# Design review: a minibinder against a TetR-like C-terminal domain-containing protein

The target was a TetR-like C-terminal domain-containing protein from Bacillales.

Target sequence: MLSSKGAPTFRTSFLTFVIEELEADVVTTTGLNEGLSHEIVLRFFGAAIVEIVEAWITGGLTEPAEVVARQMGSLLDRNL

Starting binder sequence: MRRRRRRSRDTEKLRFVLTLLEALKTFVKRFFPDGDGDEEAEKIIEKLEELIEAVRERMRRRERRR

The predicted pose of the binder on its target:
Amino acid sequence: MLSSKGAPTFRTSFLTFVIEELEADVVTTTGLNEGLSHEIVLRFFGAAIVEIVEAWITGGLTEPAEVVARQMGSLLDRNL
Amino acid sequence: MRRRRRRSRDTEKLRFVLTLLEALKTFVKRFFPDGDGDEEAEKIIEKLEELIEAVRERMRRRERRR
Repeated sequence: MLSSKGAPTFRTSFLTFVIEELEADVVTTTGLNEGLSHEIVLRFFGAAIVEIVEAWITGGLTEPAEVVARQMGSLLDRNL
Repeated sequence: MRRRRRRSRDTEKLRFVLTLLEALKTFVKRFFPDGDGDEEAEKIIEKLEELIEAVRERMRRRERRR
């Protein structure tokens, strides 16, 4: 899967793709992270979300999709 | 920003997650083109669509409760 198909290369390629696609104002640098680089914040939270999603897809997390979505949102609420 | 931006920012945070998930789905489709008929790629896309819908549903609930 994602984890067995050269996971480090896939993750690096995905984050690069996301950064190039999401340069616009989907920025999350207001509030707790105000004044930080958009790219740093995007890479930080993007990598975390990608890791959670990959774990869920591959069966490392067995929570239902609804729970995963809710908890990812909650993590962002507390850290963005 | 004032007190009101907090509610806007909550929706924007989930939109960030949604944007990542949609990009991931696009990435899988473009980098695994055999995947339309490939059972593994189809499963990955199906799970992504399931998670995307869960995020969209949570966004709808947050907007109703504002």

All structures here were computed, so every effect on binding is a prediction rather than a measurement.

## 1. E12R, I44T and L51R

Together, E12R, I44T and L51R were predicted to diminish binding relative to the starting design. On the binder's second helix, Leu51 had rested among target Val53, Trp56, Ala65, Val68, Ala69 and Met72, and Ile44 against target Ile57. Binder Glu12, in a loop, had only grazed the target.

The variant could not be placed reliably, so its contacts were unknown. A charged arginine in that nonpolar patch was a plausible cause, though the changes were not separated. The starting sequence remained the working design.

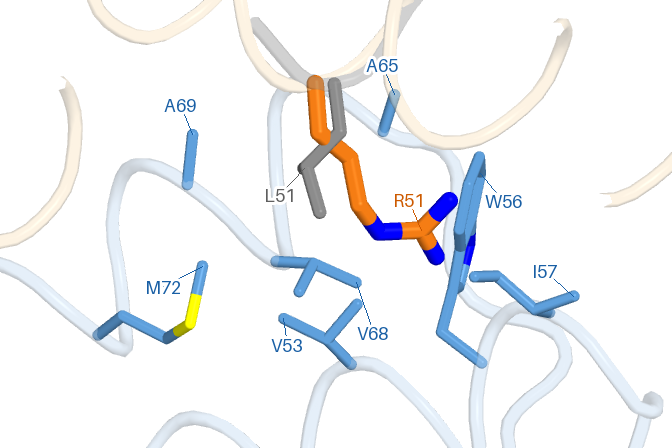
L51R overlaid on the earlier pose near target Val53, Trp56 and Met72, with the old side chain gray, the new one orange and target residues blue. In every panel, a dashed line is a polar contact in that particular model; the description keeps to bonds found in a majority of the models.

## 2. F16W

Predicted binding was essentially unchanged by F16W. Phe16, on the binder's first helix, had touched target Leu42, Phe45 and Leu76. The larger tryptophan kept these partners and reached target Val26, Thr28 and Leu80, while binder Ile44 picked up target Leu2. The broader contact brought no clear benefit, and the change was not kept.

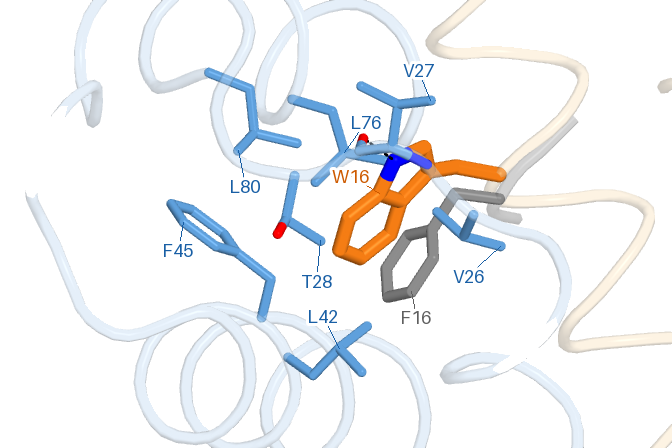
F16W among target Val26, Thr28, Leu42, Phe45, Leu76 and Leu80.

## 3. L20P

L20P was predicted to boost binding. Leu20, on the binder's first helix, had lain against target Val18 and Ile49, and proline kept both while adding target Leu22. Binder Thr19 gained contact with target Glu21 and a hydrogen bond to target Asp25, and binder Phe16 reached target Leu80. Binder Lys13 and Glu50 lost their packing against target Asp77 and Trp56, respectively.

Proline usually strains a helix, but its compact ring may have let this stretch settle more favorably against the target. L20P entered the working design.

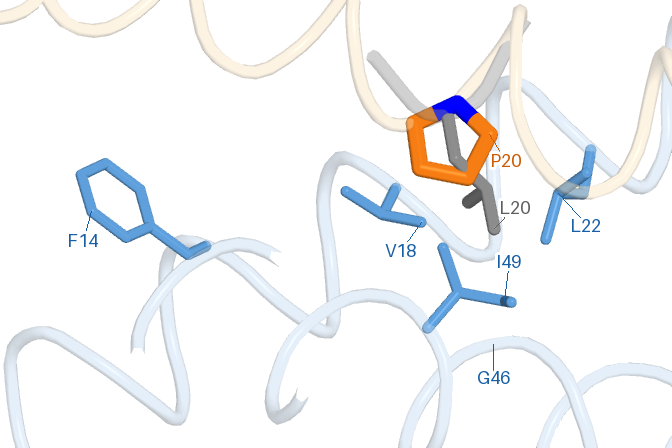
L20P beside target Phe14, Val18, Leu22 and Ile49.

## 4. K47N

With K47N, predicted binding was reduced. Lys47, on the binder's second helix, had spanned target Trp56 and Ile57, whereas asparagine reached only Trp56. Binder Pro20 also lost target Leu22, and binder Arg58 lost target Ala69. Lysine's long hydrocarbon stem probably covered nonpolar surface that a short amide could not, and Lys47 was retained.

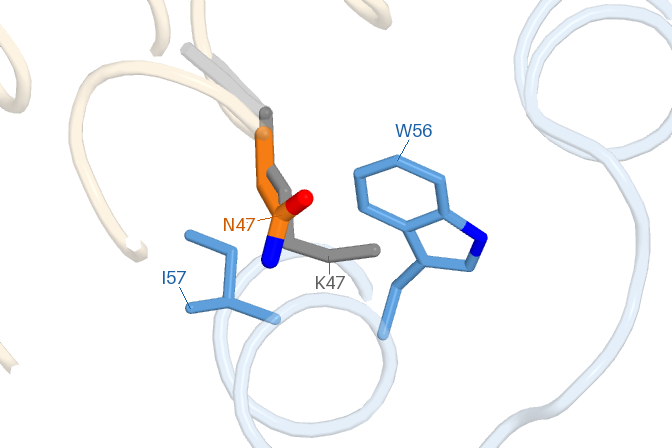
K47N next to target Trp56 and Ile57.

## 5. V17I

V17I left predicted binding about the same. Val17, on the binder's first helix, had contacted target Met72. Isoleucine's extra carbon extended that contact to target Leu76, while neighboring binder Phe16 lost target Leu22. The gain and loss may have offset each other, and the working design kept valine.

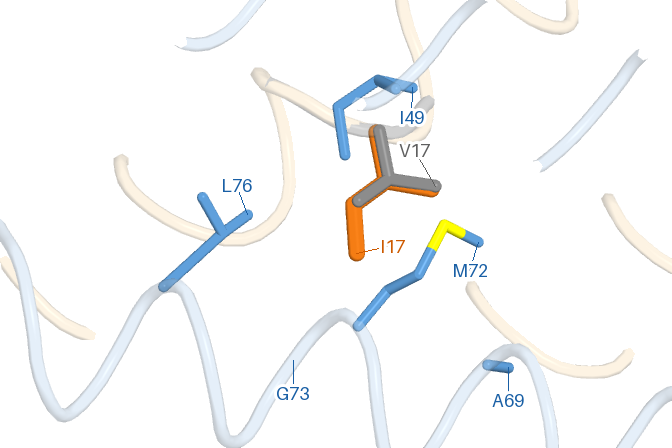
V17I with target Ile49, Met72 and Leu76.

## 6. E12D, V17Y and K47E

The combination of E12D, V17Y and K47E was predicted to diminish binding. Binder Asp12 put a negative charge close to target Asp25, which Glu12 had only brushed. Binder Tyr17 met target Leu76 in place of Met72, and binder Glu47 held target Trp56 but lost Ile57. Binder Phe16, Pro20 and Arg58 also gave up some packing.

Charge repulsion, tyrosine's bulk and the loss of Ile57 contact, also seen with K47N, could each have contributed. None of the changes was kept.

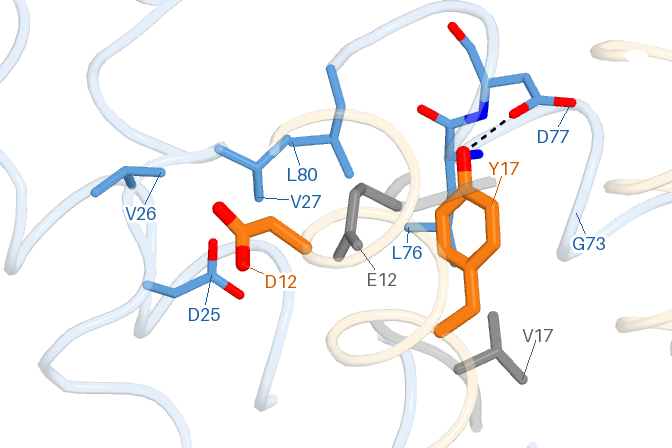
V17Y and E12D near target Asp25, Val26, Leu76 and Asp77.

## 7. E12P, L48A and L51V

Predicted binding was greatly reduced by E12P, L48A and L51V, and the design was dropped. Binder Leu48 had leaned on target Ile57, binder Leu51 had filled the patch around target Val53, Trp56 and Met72, and binder Glu12 had been peripheral.

No dependable bound arrangement emerged for the variant. Shortening both leucines probably removed much of the second helix's nonpolar footing, although an effect of the loop proline could not be excluded.

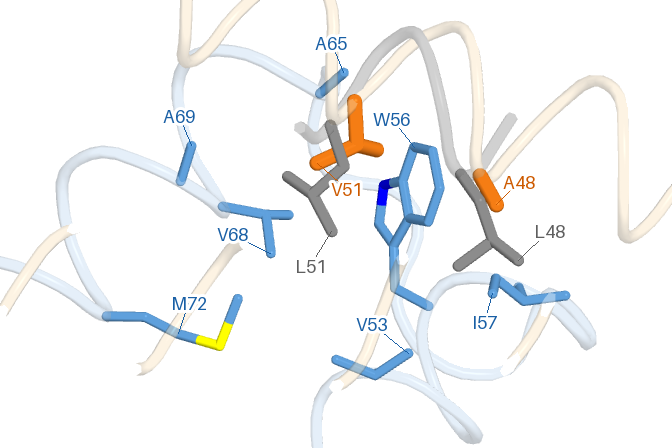
L51V and L48A with target Val53, Trp56, Ile57 and Met72.

## 8. I44K

I44K was predicted to diminish binding. Both side chains at this second-helix position touched target Ile57, and binder Glu50 even regained target Trp56, so the contacts did not explain the result. A flexible, charged lysine may simply have been a poorer partner for a nonpolar surface. Binder Ile44 stayed.

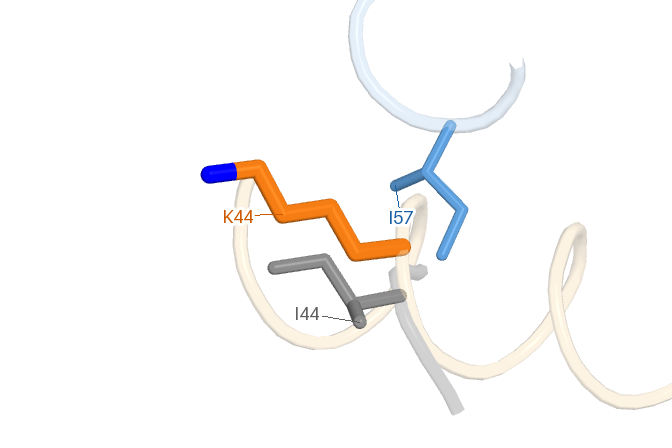
I44K beside target Ile57.

## 9. L14F

After L14F, predicted binding was roughly unchanged. Leu14, on the binder's first helix, had skimmed target Gly73, and phenylalanine found no consistent partner. Elsewhere, binder Glu12 gained a hydrogen bond to the backbone of target Val27, and binder Arg58 traded target Ala69 for Gly73 and a salt bridge with Asp77.

Binder Phe16 lost target Leu76, however, and binder Val17 lost target Met72. The new polar contacts seemed only to balance the lost packing, and the change was set aside.

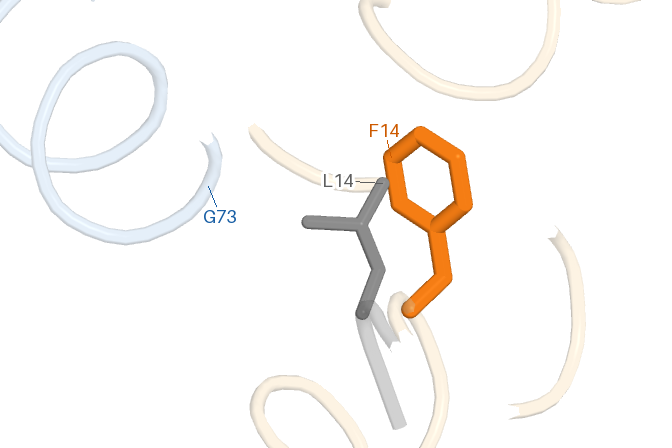
L14F near target Gly73.

## 10. F16W

F16W, now made with binder Pro20 in place, was predicted to boost binding. Binder Phe16 had contacted target Leu22, Val26, Thr28, Leu42, Phe45, Leu76 and Leu80. Tryptophan retained all of these and added target Ile49.

The same change had been neutral in design 2, which suggested that Pro20 positioned the helix so that the larger ring fitted this mostly nonpolar pocket better. Trp16 joined the working design.

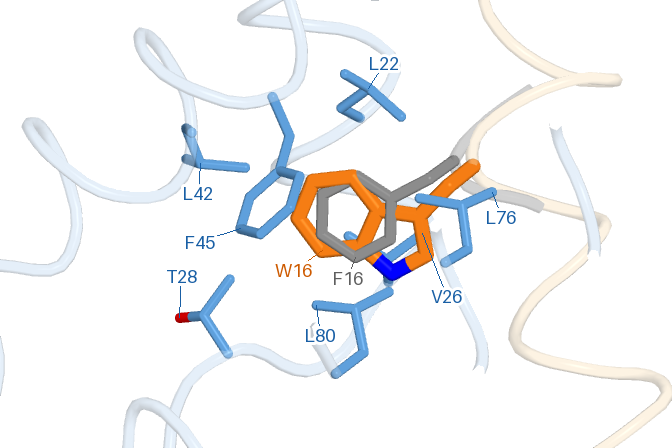
F16W surrounded by target Leu22, Val26, Leu42, Phe45, Leu76 and Leu80.

## 11. D10Y, P20N and L24A

D10Y, P20N and L24A together were predicted to diminish binding sharply. In the binder's loop, Tyr10 removed a like-charge pairing with target Asp77, lay against target Gly73, Ser74 and Asp77, and hydrogen-bonded to the backbone of target Arg70. Yet binder Asn20 only grazed target Val18, where proline had engaged Val18, Leu22 and Ile49. Binder Ala24 scarcely reached target Phe14, where leucine had met both Leu2 and Phe14.

The binder shifted, its Arg15 losing a salt bridge to target Asp25 and its Trp16 losing target Thr28 and Leu42. Weaker packing along the first helix apparently outweighed the loop's gains, and the design was discarded.

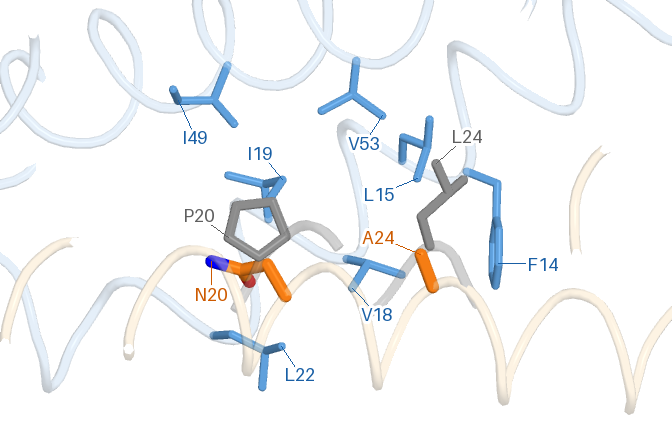
P20N and L24A with target Phe14, Val18, Leu22 and Ile49.

## 12. L24A

On its own, L24A left predicted binding about unchanged. The binder's smaller alanine lost target Leu2 but still rested against target Phe14. Leucine's bulk thus appeared dispensable, pointing to the other changes, or their combination with this one, as the problem in design 11. The working design kept Leu24.

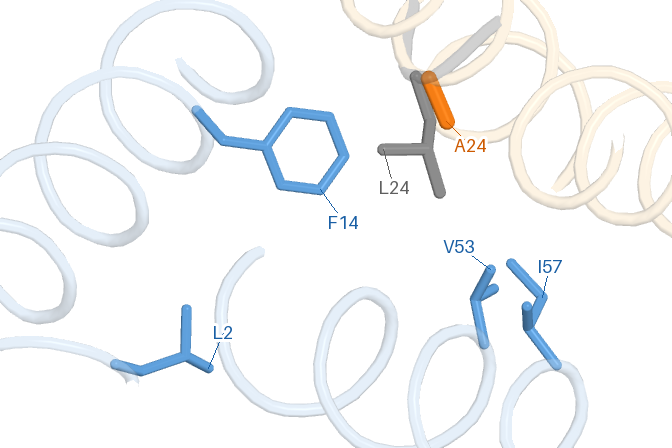
L24A near target Leu2, Phe14, Val53 and Ile57.

## 13. T19H

Predicted binding was strongly reduced with T19H. Thr19, on the binder's first helix, had nestled against target Glu21 and Leu22 and hydrogen-bonded to target Asp25. Histidine merely touched Asp25. Binder Ala23 gained target Glu21, but binder Trp16, Pro20 and Phe27 lost target Leu76, Ile49 and Phe10, respectively.

The bulkier ring probably cost both the hydrogen bond and the close seating of the helix. Thr19 was retained.

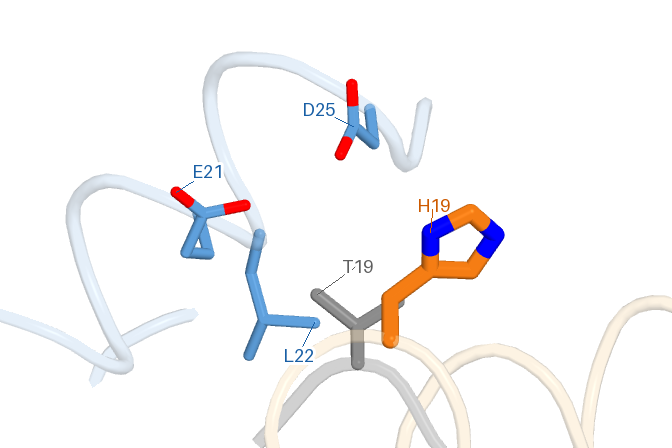
T19H beside target Glu21, Leu22 and Asp25.

## 14. W16L, A23E and K43H

With W16L, A23E and K43H, predicted binding was improved. Binder Leu16 left the pocket that tryptophan had filled and lay against target Glu21, Leu22 and Asp25. Binder Glu23 kept alanine's contact with target Phe17, and binder His43 brushed target Ile57, where lysine had made no lasting contact.

The binder also moved, bringing its Leu14 onto target Gly73, its Val17 onto target Ile49 and its Pro20 onto target Phe14. Binder Arg15 and Thr19 lost their polar links to target Asp25, and Thr19 also lost target Leu22. The new seating may have more than repaid these losses, but no single change could be credited. All three were carried forward.

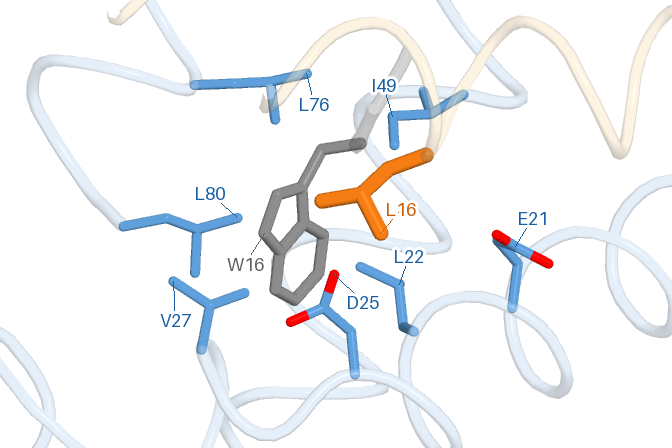
W16L with target Glu21, Leu22, Asp25, Ile49 and Leu76.

## 15. R9H, L24A and R58E

R9H, L24A and R58E were jointly predicted to boost binding. On the binder's second helix, Arg58 had lain against the similarly charged target Arg70. Glutamate formed a salt bridge with it and also touched target Ala69. Binder Ala24 kept target Phe10 and Phe17 but lost Phe14, while binder position 9 remained marginal, grazing target Leu80 instead of Asp77.

Binder Phe27 gained target Pro8 and binder Leu48 gained target Phe10, although binder Arg61 came close to the positive charge of target Arg70. The salt bridge was an attractive explanation, but it was not tested alone. The working design took all three changes.

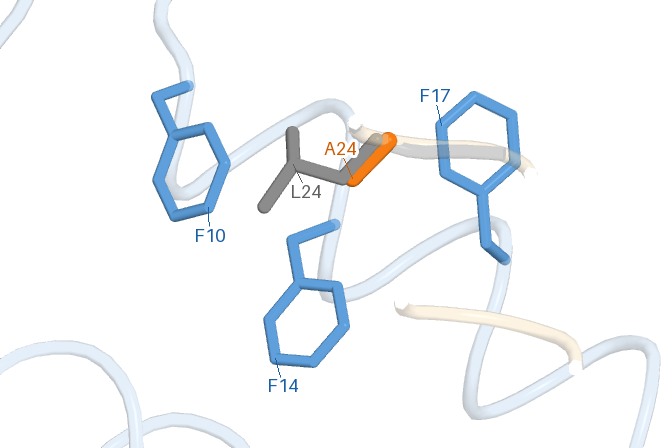
L24A among target Phe10, Phe14 and Phe17.

## 16. P20N

P20N was predicted to diminish binding substantially. Binder Pro20 had fitted against target Phe14, Phe17, Val18 and Glu21, and asparagine retained only Val18. Binder Val17 lost target Met72 and binder Leu21 lost target Phe14. Binder Ala24 gained Phe14 and binder Glu23 escaped the like charge of target Glu20, without making up the difference.

In line with design 11, a polar amide seemed poorly suited to this largely nonpolar surface. Proline stayed.

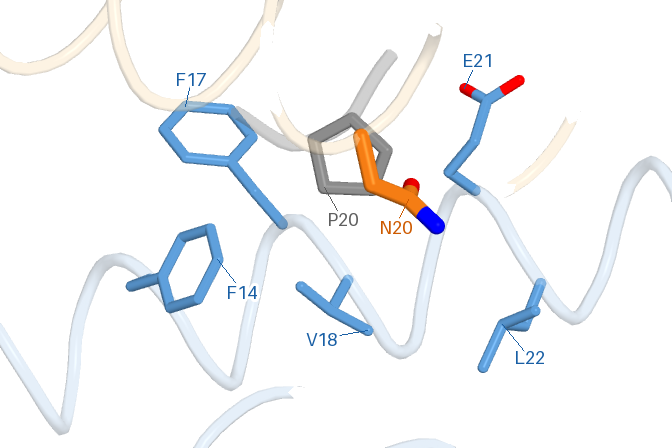
P20N against target Phe14, Phe17, Val18 and Glu21.

## 17. L21E

Predicted binding was greatly reduced by L21E. Leu21, on the binder's first helix, had bridged target Phe14 and Val53, and the variant could not be positioned with confidence. Burying a carboxylate there would likely strip it of water without offering a compensating partner. The working design kept leucine.

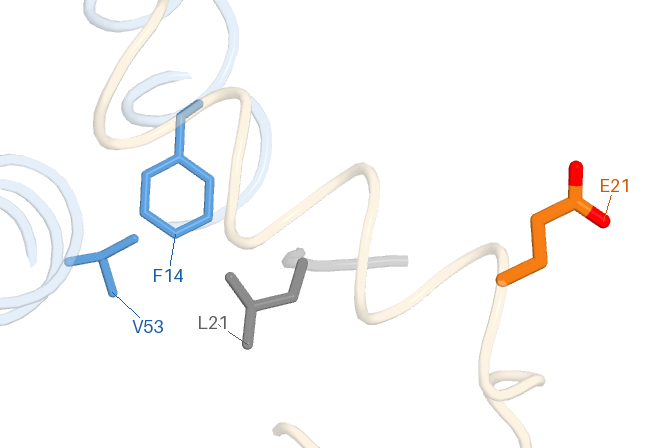
L21E overlaid on the earlier pose beside target Phe14 and Val53.

## 18. E50L

E50L left predicted binding effectively unchanged. Glu50, on the binder's second helix, had touched target Trp56 and Ala65, while leucine touched only Trp56. The more hydrophobic side chain apparently found no additional surface to cover, and it was not adopted.

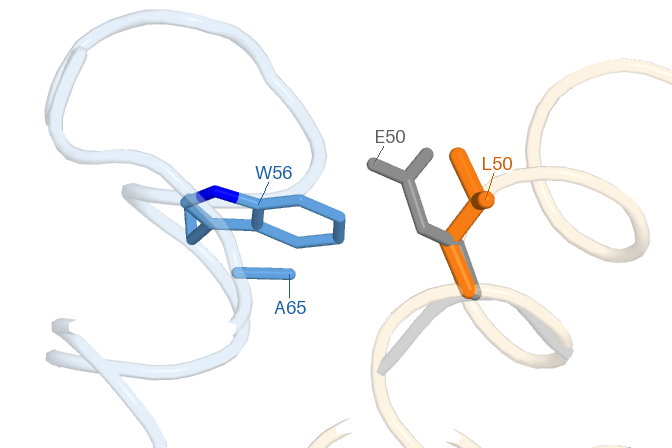
E50L near target Trp56 and Ala65.

## 19. F27Y

With F27Y, predicted binding stayed about level. Phe27, on the binder's first helix, had rested on target Pro8, Ser13 and Phe17. Tyrosine kept the latter two and hydrogen-bonded to Ser13, but lost Pro8. The new bond may only have replaced bonds to water or offset the lost packing, and Phe27 remained.

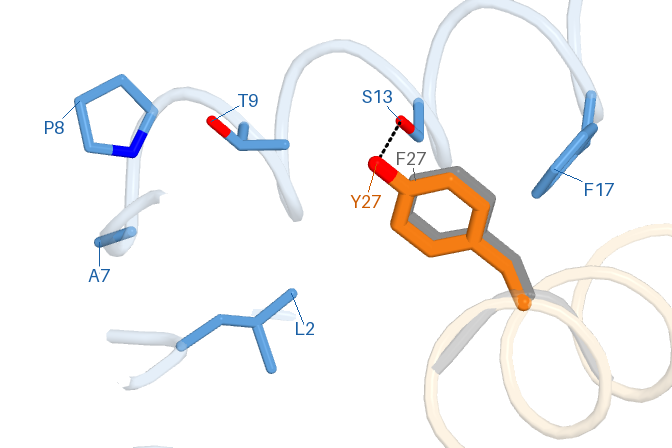
F27Y with target Pro8, Ser13 and Phe17.

## The final design and what this target wants

The best overall was design 15, with predicted binding greatly improved over the start and a confidently modeled interface. Relative to the starting sequence, it carried R9H, F16L, L20P, A23E, L24A, K43H and R58E.

Final binder sequence: MRRRRRRSHDTEKLRLVLTPLEEAKTFVKRFFPDGDGDEEAEHIIEKLEELIEAVREEMRRRERRR

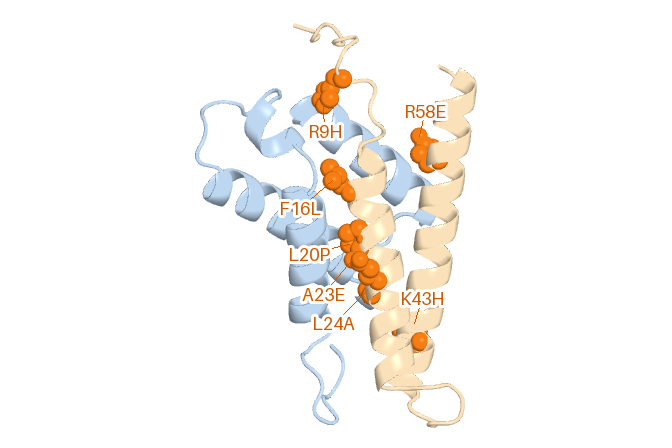
The whole final complex, with the target pale blue, the binder pale orange and side chains that differ from the start as orange spheres.

The predictions favored a closely seated, mostly nonpolar face built from both binder helices. On the first, this meant compact Pro20 against target Phe14, Phe17 and Val18, Leu21 against target Phe14 and Val53, and an aliphatic residue at 17 near target Met72. Threonine was favored over histidine at binder position 19, alanine sufficed at 24, and either phenylalanine or tyrosine served at 27. The preference at binder position 16 appeared to depend on the surrounding sequence and pose.

On the second helix, the predictions favored keeping Leu51 in the patch around target Val53 and Trp56, hydrophobic Ile44 and Leu48 near target Phe10, and the long Lys47 across target Trp56 and Ile57. Complementary charges bordered this face, with binder Glu58 paired to target Arg70 and binder Arg62 to target Asp77, though neither pair was tested separately.

The predictions disfavored asparagine at binder positions 20 and 47, glutamate at 21 and lysine at 44, as well as combinations that charged Leu51 or shortened it along with Leu48. Extra contacts or hydrogen bonds alone were often not enough, and the favored designs kept both helices seated on the target's nonpolar surface.